# Side-chain replacements in a minibinder against an Spx/MgsR family protein

An aspartate on a helix near the target's C-terminus marks this site, lying against two phenylalanines and an arginine of the starting binder. The target is a bacterial RNA polymerase-binding regulatory protein of the Spx/MgsR family, and the 94-residue minibinder meets it with two helices. Nothing here is measured; every structure and outcome is predicted.

Target sequence: MAIKIYQYSKCDTCRKAIKFLDSQGIDYEQIPIVESPPSQAELKQMLGYIKGQGGSLKNLFNTSGVQYREMGIASLLKEGLDEDEAIKLLSKSGKLIKRPFLLAQKDGRVGFNASDWTELLVE

Starting binder: GSARVEELMEESRKVKRAMFAAVRKIQNGMENILDDIRDEIRERLGDSGKGKELVAAVRALKKAHKAIMDAAFAEVLEFFQGIKRILRYLKENS

Predicted starting complex, target first:
Amino acid sequence: MAIKIYQYSKCDTCRKAIKFLDSQGIDYEQIPIVESPPSQAELKQMLGYIKGQGGSLKNLFNTSGVQYREMGIASLLKEGLDEDEAIKLLSKSGKLIKRPFLLAQKDGRVGFNASDWTELLVE
Amino acid sequence: GSARVEELMEESRKVKRAMFAAVRKIQNGMENILDDIRDEIRERLGDSGKGKELVAAVRALKKAHKAIMDAAFAEVLEFFQGIKRILRYLKENS
């Protein structure tokens, strides 16, 4: 399977992303992010993609989420949270992970934008 | 002839990829700035009335930023699809 999408069924943005993939006839594996979060290896791979896209470790986190606030992740990041420790935290709690979380063969995305995904997956 | 059109198609694809990458970097950068501002408000003001007011203002700015970025990605895509349509016509009618 060339494309995996980790998603949350109660997330409207994830629903839009799934509708987009279906509308384009793209084969993908859909994985519930809370019950089966991305592995540490997959999270490391995505962090590499994010950094190449001008982002940072913070972009892996669902920064609008309750767990992000309650666990004090913003303070940990400000104090220099180690990347390996952050990946360990993310792998243990899917609610902390930015979604939808899309992995293709040589690239990936967190969050959904139809035109960006068209360029990535269709063009 | 046809070789020149193929060359223009390839150059167009290269510029398109560069433009999408640039827009994506801007999106990620501003997203981080807005999250940092919200986090700073929460650190300094907590759940005070003013703190809640300013966090709500940041939330509105995040929605505006998303709308701006969605439009930017869509305009880039549409622009290059327009170029592609012209070049395909030239190739098919040369």
């Amino acid at each position: 399977m060339a494309i995996k999408i980790y998603q949350y069924s109660k997330c409207d943005t994830c629903r839009k992303a799934i509708k987009f993939l279906d509308s384009q006839g793209i084969d993908y594996e859909q994985i519930p992010i809370v019950e089966s979060p991305p592995s540490q290896a997959e999270l490391k791979q995505m962090l590499g993609y994010i950094k190449g896209q001008g982002g940072s470790l913070k972009n892996l986190f669902n920064t609008s989420g309750v767990q992000y606030r309650e666990m004090g992740i913003a303070s940990l990041l400000k104090e220099g949270l180690d990347e390996d420790e952050a990946i360990k935290l993310l792998s243990k709690s899917g609610k902390l992970i930015k979604r939808p979380f899309l992995l293709a063969q040589k690239d990936g995305r967190v969050g959904f934008n139809a035109s960006d995904w068209t360029e990535l997956l269709v063009e | 002839g046809s070789a020149r059109v193929e060359e223009l198609m390839e150059e167009s694809r290269k510029v398109k990829r560069a433009m999408f990458a640039a827009v994506r970097k801007i999106q990620n950068g501003m997203e981080n700035i807005l999250d940092d501002i919200r986090d700073e408000i929460r650190e300094r003001l907590g759940d005070s009335g003013k703190g809640k007011e300013l966090v709500a203002a940041v939330r509105a700015l995040k929605k505006a930023h998303k709308a701006i970025m969605d439009a930017a990605f869509a305009e880039v895509l549409e622009f290059f699809q327009g170029i592609k349509r012209i070049l395909r016509y030239l190739k098919e009618n040369s």

Each design is made from the parent, the best sequence so far, and its replacements carry forward only if it improves on that parent.

1. Binder Arg42 to Pro and Asp47 to Asn replace two neighbours of target Arg69. Arg42, in the first helix, rests against it despite their like charges, while Asp47, in a loop, forms a salt bridge with it. The predicted consequence is that binding holds. Neither new residue keeps a steady contact, so losing a repulsion may offset losing an attraction.

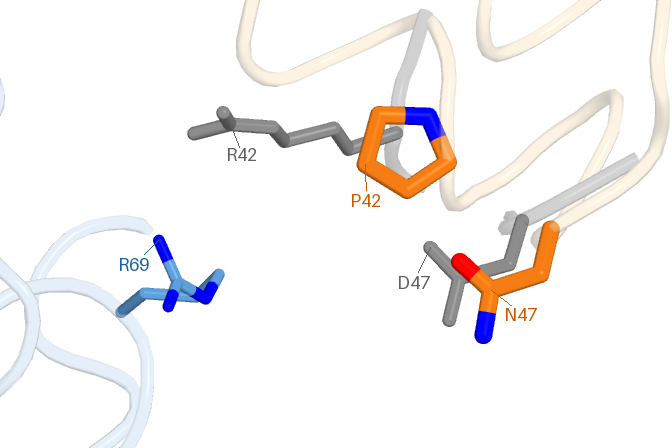
Arg42 to Pro and Asp47 to Asn near target Arg69, with old side chains gray, new ones orange and target residues blue. Here and below, any dashes link polar atoms that lie close in one sampled model; the text goes by what most predictions agree on, which may be fewer bonds.

2. Binder Asp35 to Leu replaces a hydrogen-bond partner of target Thr63, and Phe73 to Tyr alters a second-helix ring lying on target Asn113 and Asp116. The sequence containing both is predicted to bind about as tightly as the parent. Leu35 touches target Lys58 and Thr63, and Tyr73 keeps the ring's partners, so preserved packing may explain the tolerance.

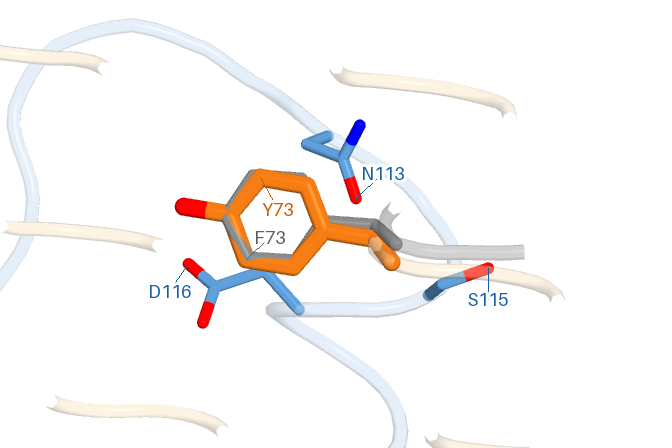
Phe73 to Tyr beside target Asn113, Ser115 and Asp116.

3. Binder Phe73 to Lys exchanges the ring on target Asn113 and Asp116 for a flexible, charged chain. Prediction places this design far below the parent. Lys73 touches only Asp116 and forms no salt bridge, suggesting that opposite charge cannot substitute for a broad packing surface.

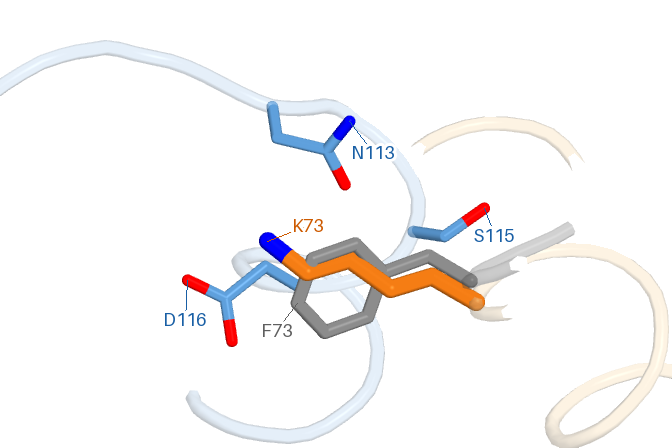
Phe73 to Lys beside target Asn113, Ser115 and Asp116.

4. Binder Arg38 to Asn replaces a hydrogen-bond donor to the backbone of target Thr63, and Gln81 to His changes a second-helix residue that grazes target Glu123. The variant is expected to bind about as well as the parent. Asn38 has no lasting contact, but His81 hydrogen-bonds to Glu123 and binder Glu31 gains a salt bridge with target Lys98. Gains and losses may cancel.

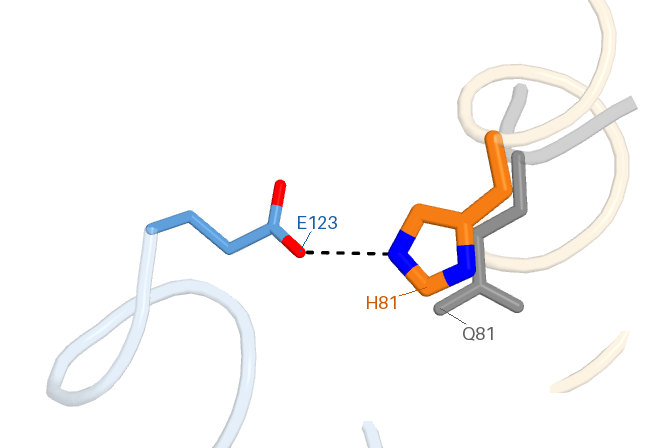
Gln81 to His beside target Glu123.

5. Binder Arg42 to Tyr removes the positive charge resting against target Arg69. In the model, binding holds. Tyr42 still lies on Arg69, which suggests that the like-charge pairing costs little.

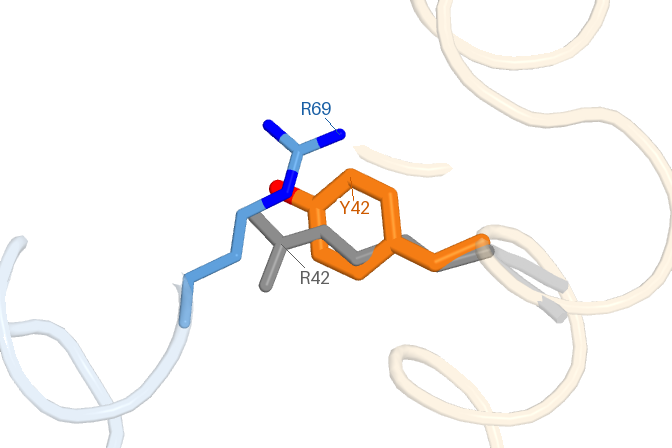
Arg42 to Tyr beside target Arg69.

6. Binder Asp35 to Arg reverses the charge of the first-helix residue hydrogen-bonded to target Thr63. This sequence is predicted to bind more loosely than the parent. Arg35 touches Thr63 without that bond and lies against target Lys58. Repulsion from the lysine is the likely cause, since leucine also lacks the bond and is tolerated in design 2.

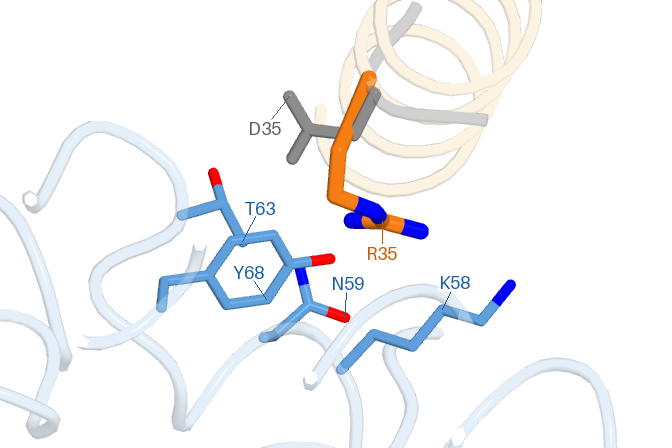
Asp35 to Arg among target Lys58, Asn59, Thr63 and Tyr68.

7. Binder Glu43 to Ser shortens a first-helix residue that forms a salt bridge with target Lys78. The calculation puts it level with the parent. Ser43 makes no steady contact, so the bridge seems dispensable, as is common where water competes for charged groups.

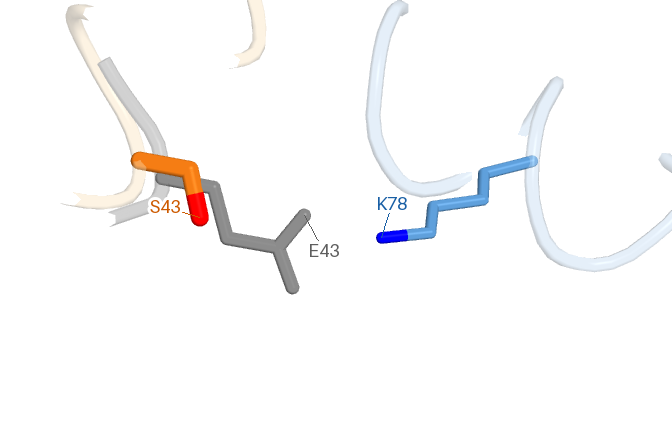
Glu43 to Ser near target Lys78.

8. Binder Glu43 to Ile swaps the same partner of target Lys78 for a branched hydrophobic residue. The variant is predicted to bind about equally well. Ile43 only brushes target Ser75 and Lys78, again suggesting that this position contributes little.

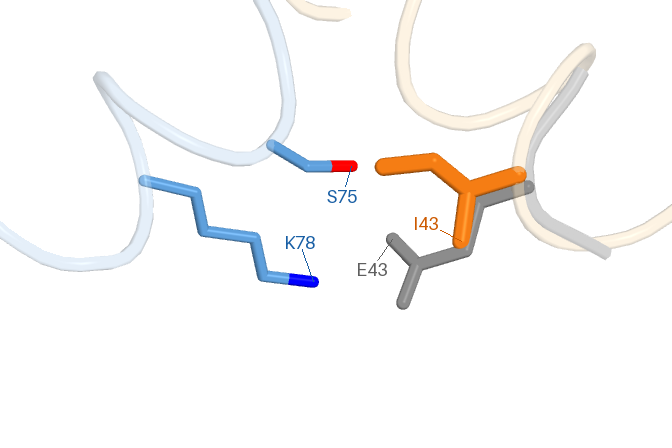
Glu43 to Ile near target Ser75 and Lys78.

9. Binder Lys62 to Met neutralizes a second-helix residue in faint contact with target Thr63 and Ser64. The computed result is that binding holds. Met62 finds no stable partner, and there is probably little to lose here.

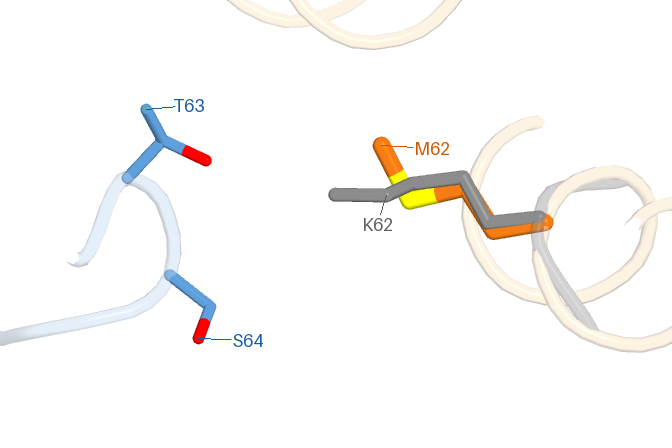
Lys62 to Met near target Thr63 and Ser64.

10. Binder Phe20 to Asn replaces the first-helix ring lying on target Asp116 and Glu119 with a small amide. The resulting sequence is modelled as binding more loosely. Asn20 scarcely reaches Glu119, and binder Leu77 loses contact with target Thr118. The ring probably helps seat both binder helices against this target helix.

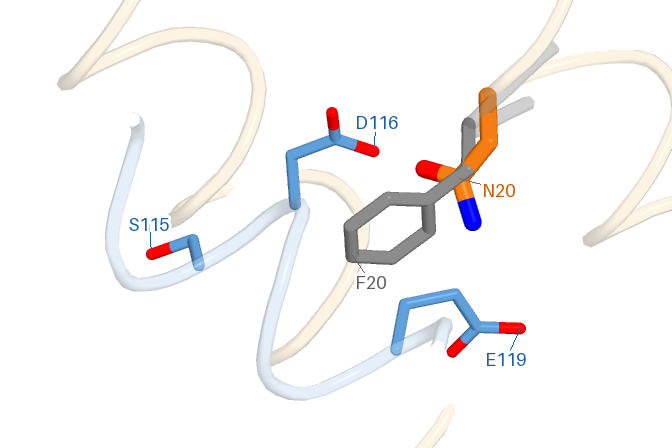
Phe20 to Asn beside target Ser115, Asp116 and Glu119.

11. Binder Phe73 to Asn puts the same amide in place of the ring on target Asn113 and Asp116. Prediction ranks it below the parent. Asn73 hydrogen-bonds to Asn113 but leaves Asp116, while binder Lys66 gains a hydrogen bond to the backbone of target Phe112. These bonds apparently do not repay the lost packing.

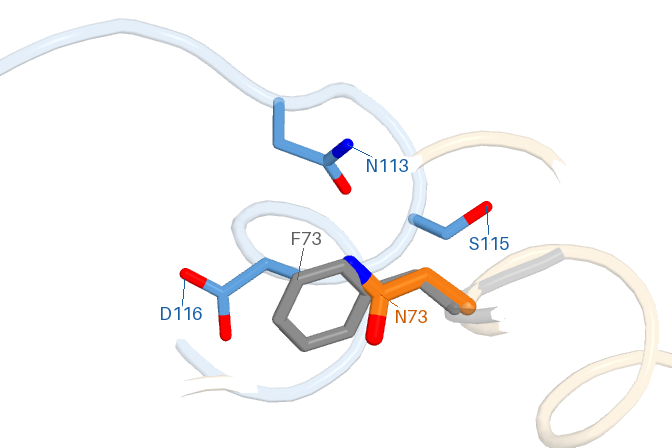
Phe73 to Asn beside target Asn113, Ser115 and Asp116.

12. Binder Lys16 to His and Arg24 to Tyr change two first-helix cations. Lys16 touches target Glu119 and pairs with Glu123, while Arg24 lies against target Gln53 and Arg109 and pairs with Asp116. The variant is expected to bind far worse. The model cannot place it reliably, so there are no new contacts to interpret. Losing the salt bridges is a plausible cause, but neither replacement can be singled out.

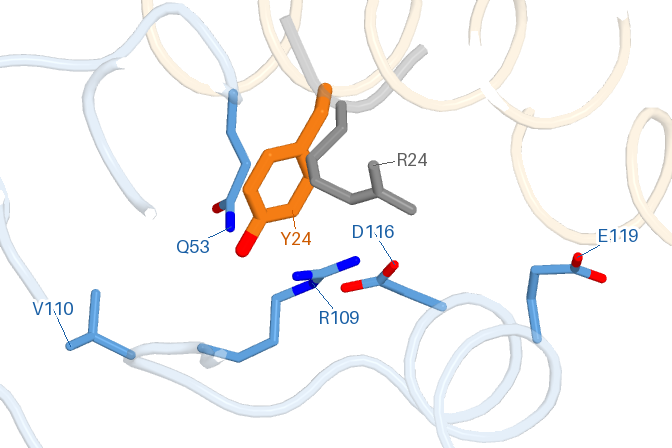
Arg24 to Tyr with target Gln53, Arg109, Val110, Asp116 and Glu119.

13. Binder Arg24 to Lys and Phe73 to Leu alter two partners of target Asp116, one charged and one aromatic. The predicted effect is that binding worsens. Lys24 keeps the salt bridge and hydrogen-bonds to target Gln53, whereas Leu73 only skims target Asn113 and Ser115. Lost ring packing would fit designs 3 and 11, though the lysine may contribute.

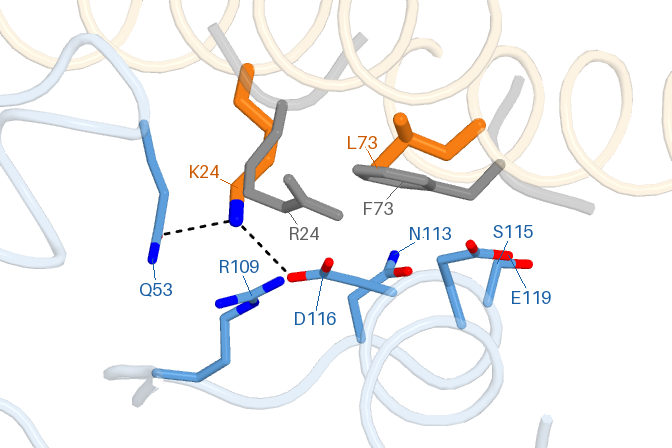
Arg24 to Lys and Phe73 to Leu among target Gln53, Arg109, Asn113, Ser115 and Asp116.

14. Binder Phe73 to Tyr adds a hydroxyl to the ring on target Asn113 and Asp116, and Gln81 to Arg lengthens a residue just within reach of target Glu123. The sequence containing both is predicted to bind more tightly and becomes the parent. Tyr73 preserves the packing, and Arg81 forms a salt bridge with Glu123. That bridge may explain the gain, although neither replacement is tested alone.

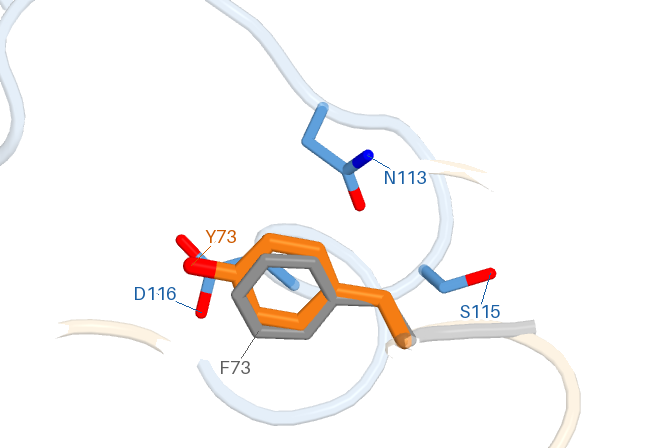
Phe73 to Tyr with target Asn113, Ser115 and Asp116.

15. Binder Phe20 to Trp enlarges the ring on target Asp116 and Glu119, and Arg24 to Ile replaces a residue that pairs with both acids in this parent. The calculation places the design far below the parent. Trp20 packs broadly and hydrogen-bonds to Asp116, but Ile24 touches only target Gln53. Elsewhere, binder Lys16 gains a bridge to Glu119, while binder Asp39 and Leu77 lose target Lys58 and Thr118, respectively. The missing charge, the bulkier ring or both may shift the fit.

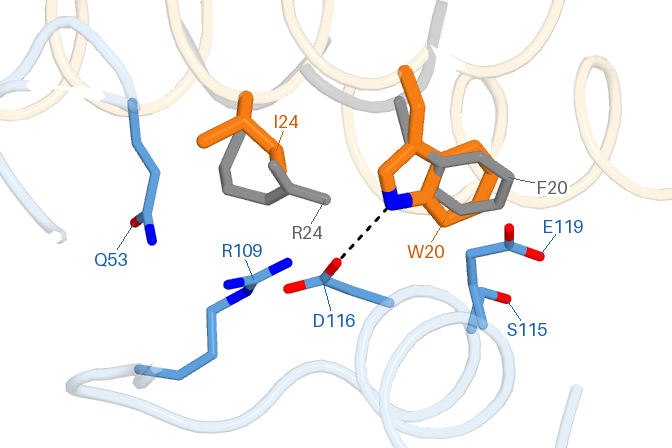
Phe20 to Trp and Arg24 to Ile among target Gln53, Arg109, Asp116 and Glu119.

16. Binder Phe20 to His changes the ring on target Asp116 and Glu119, and Glu40 to Asp shortens a residue grazing target Lys78. The variant is predicted to bind worse. His20 keeps both partners and hydrogen-bonds to Asp116, Asp40 still grazes Lys78, and binder Lys16 gains a bridge to Glu119. These contacts do not explain the decline.

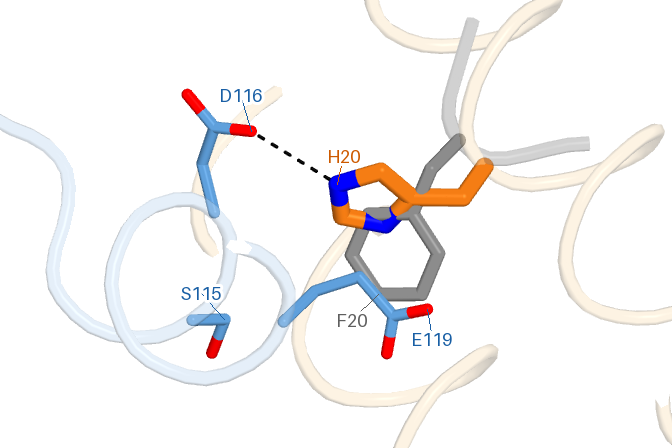
Phe20 to His beside target Ser115, Asp116 and Glu119.

17. Binder Asp39 to Trp replaces a first-helix acid that pairs with target Lys58 and touches Ala74, and Tyr73 to Ser removes the ring on target Asn113 and Asp116. In the model, binding worsens. Trp39 trades the bridge for packing on target Ala74 and Ser75, and Ser73 hydrogen-bonds to Asn113. Binder Asn32 and Lys66 also gain hydrogen bonds, but losing the ring, the bridge or both seems to outweigh them.

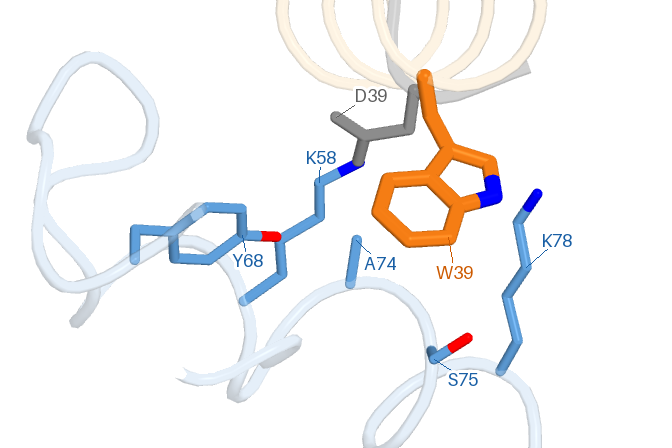
Asp39 to Trp among target Lys58, Tyr68, Ala74, Ser75 and Lys78.

18. Binder Asn28 to Tyr enlarges a first-helix residue that hydrogen-bonds to the backbone of target Gln53 and touches Gly55. This sequence is predicted to bind more tightly and replaces the parent. Tyr28 spreads over target Ile50, Gln53, Gly54, Gly55 and Asn59 and hydrogen-bonds to Gln53. Glycines leave the loop's backbone accessible, which probably lets a flat ring settle closely.

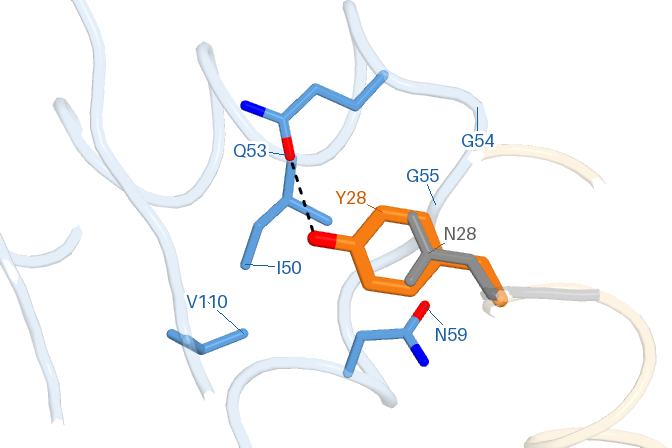
Asn28 to Tyr among target Ile50, Gln53, Gly54, Gly55 and Asn59.

Design 18 is the best overall. It carries Asn28 to Tyr, Phe73 to Tyr and Gln81 to Arg, has a confidently modelled interface, and is predicted to bind far better than the start.

Final binder: GSARVEELMEESRKVKRAMFAAVRKIQYGMENILDDIRDEIRERLGDSGKGKELVAAVRALKKAHKAIMDAAYAEVLEFFRGIKRILRYLKENS

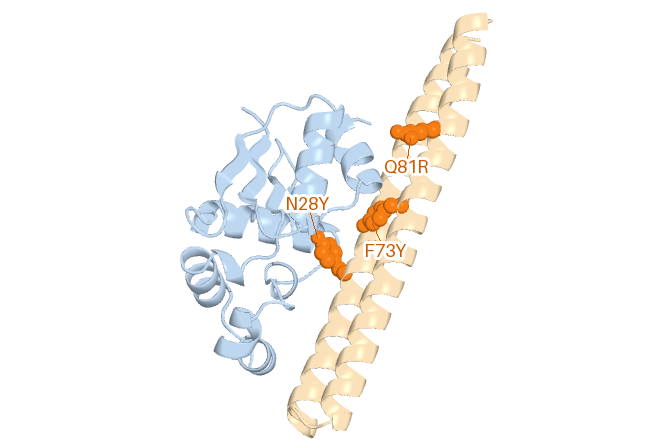
The final complex, with the target pale blue, the binder pale orange and side chains that differ from the start as orange spheres.

The predictions favor aromatic rings at three binder positions: tyrosine at 28 over the target's glycine loop, phenylalanine at 20 on target Asp116 and Glu119, and phenylalanine or tyrosine at 73 on target Asn113 and Asp116. They also favor keeping binder Arg24 beside Asp116, though it is only ever replaced alongside another residue. Binder Arg81 may help near target Glu123, but its bridge is not a steady contact in the final model.

Binder positions 38, 42, 43, 47 and 62 tolerate the replacements tried. The predictions argue against positive charge at 35 beside target Lys58, and against trading the rings at 20 and 73 for small polar or flexible side chains, even when new hydrogen bonds form.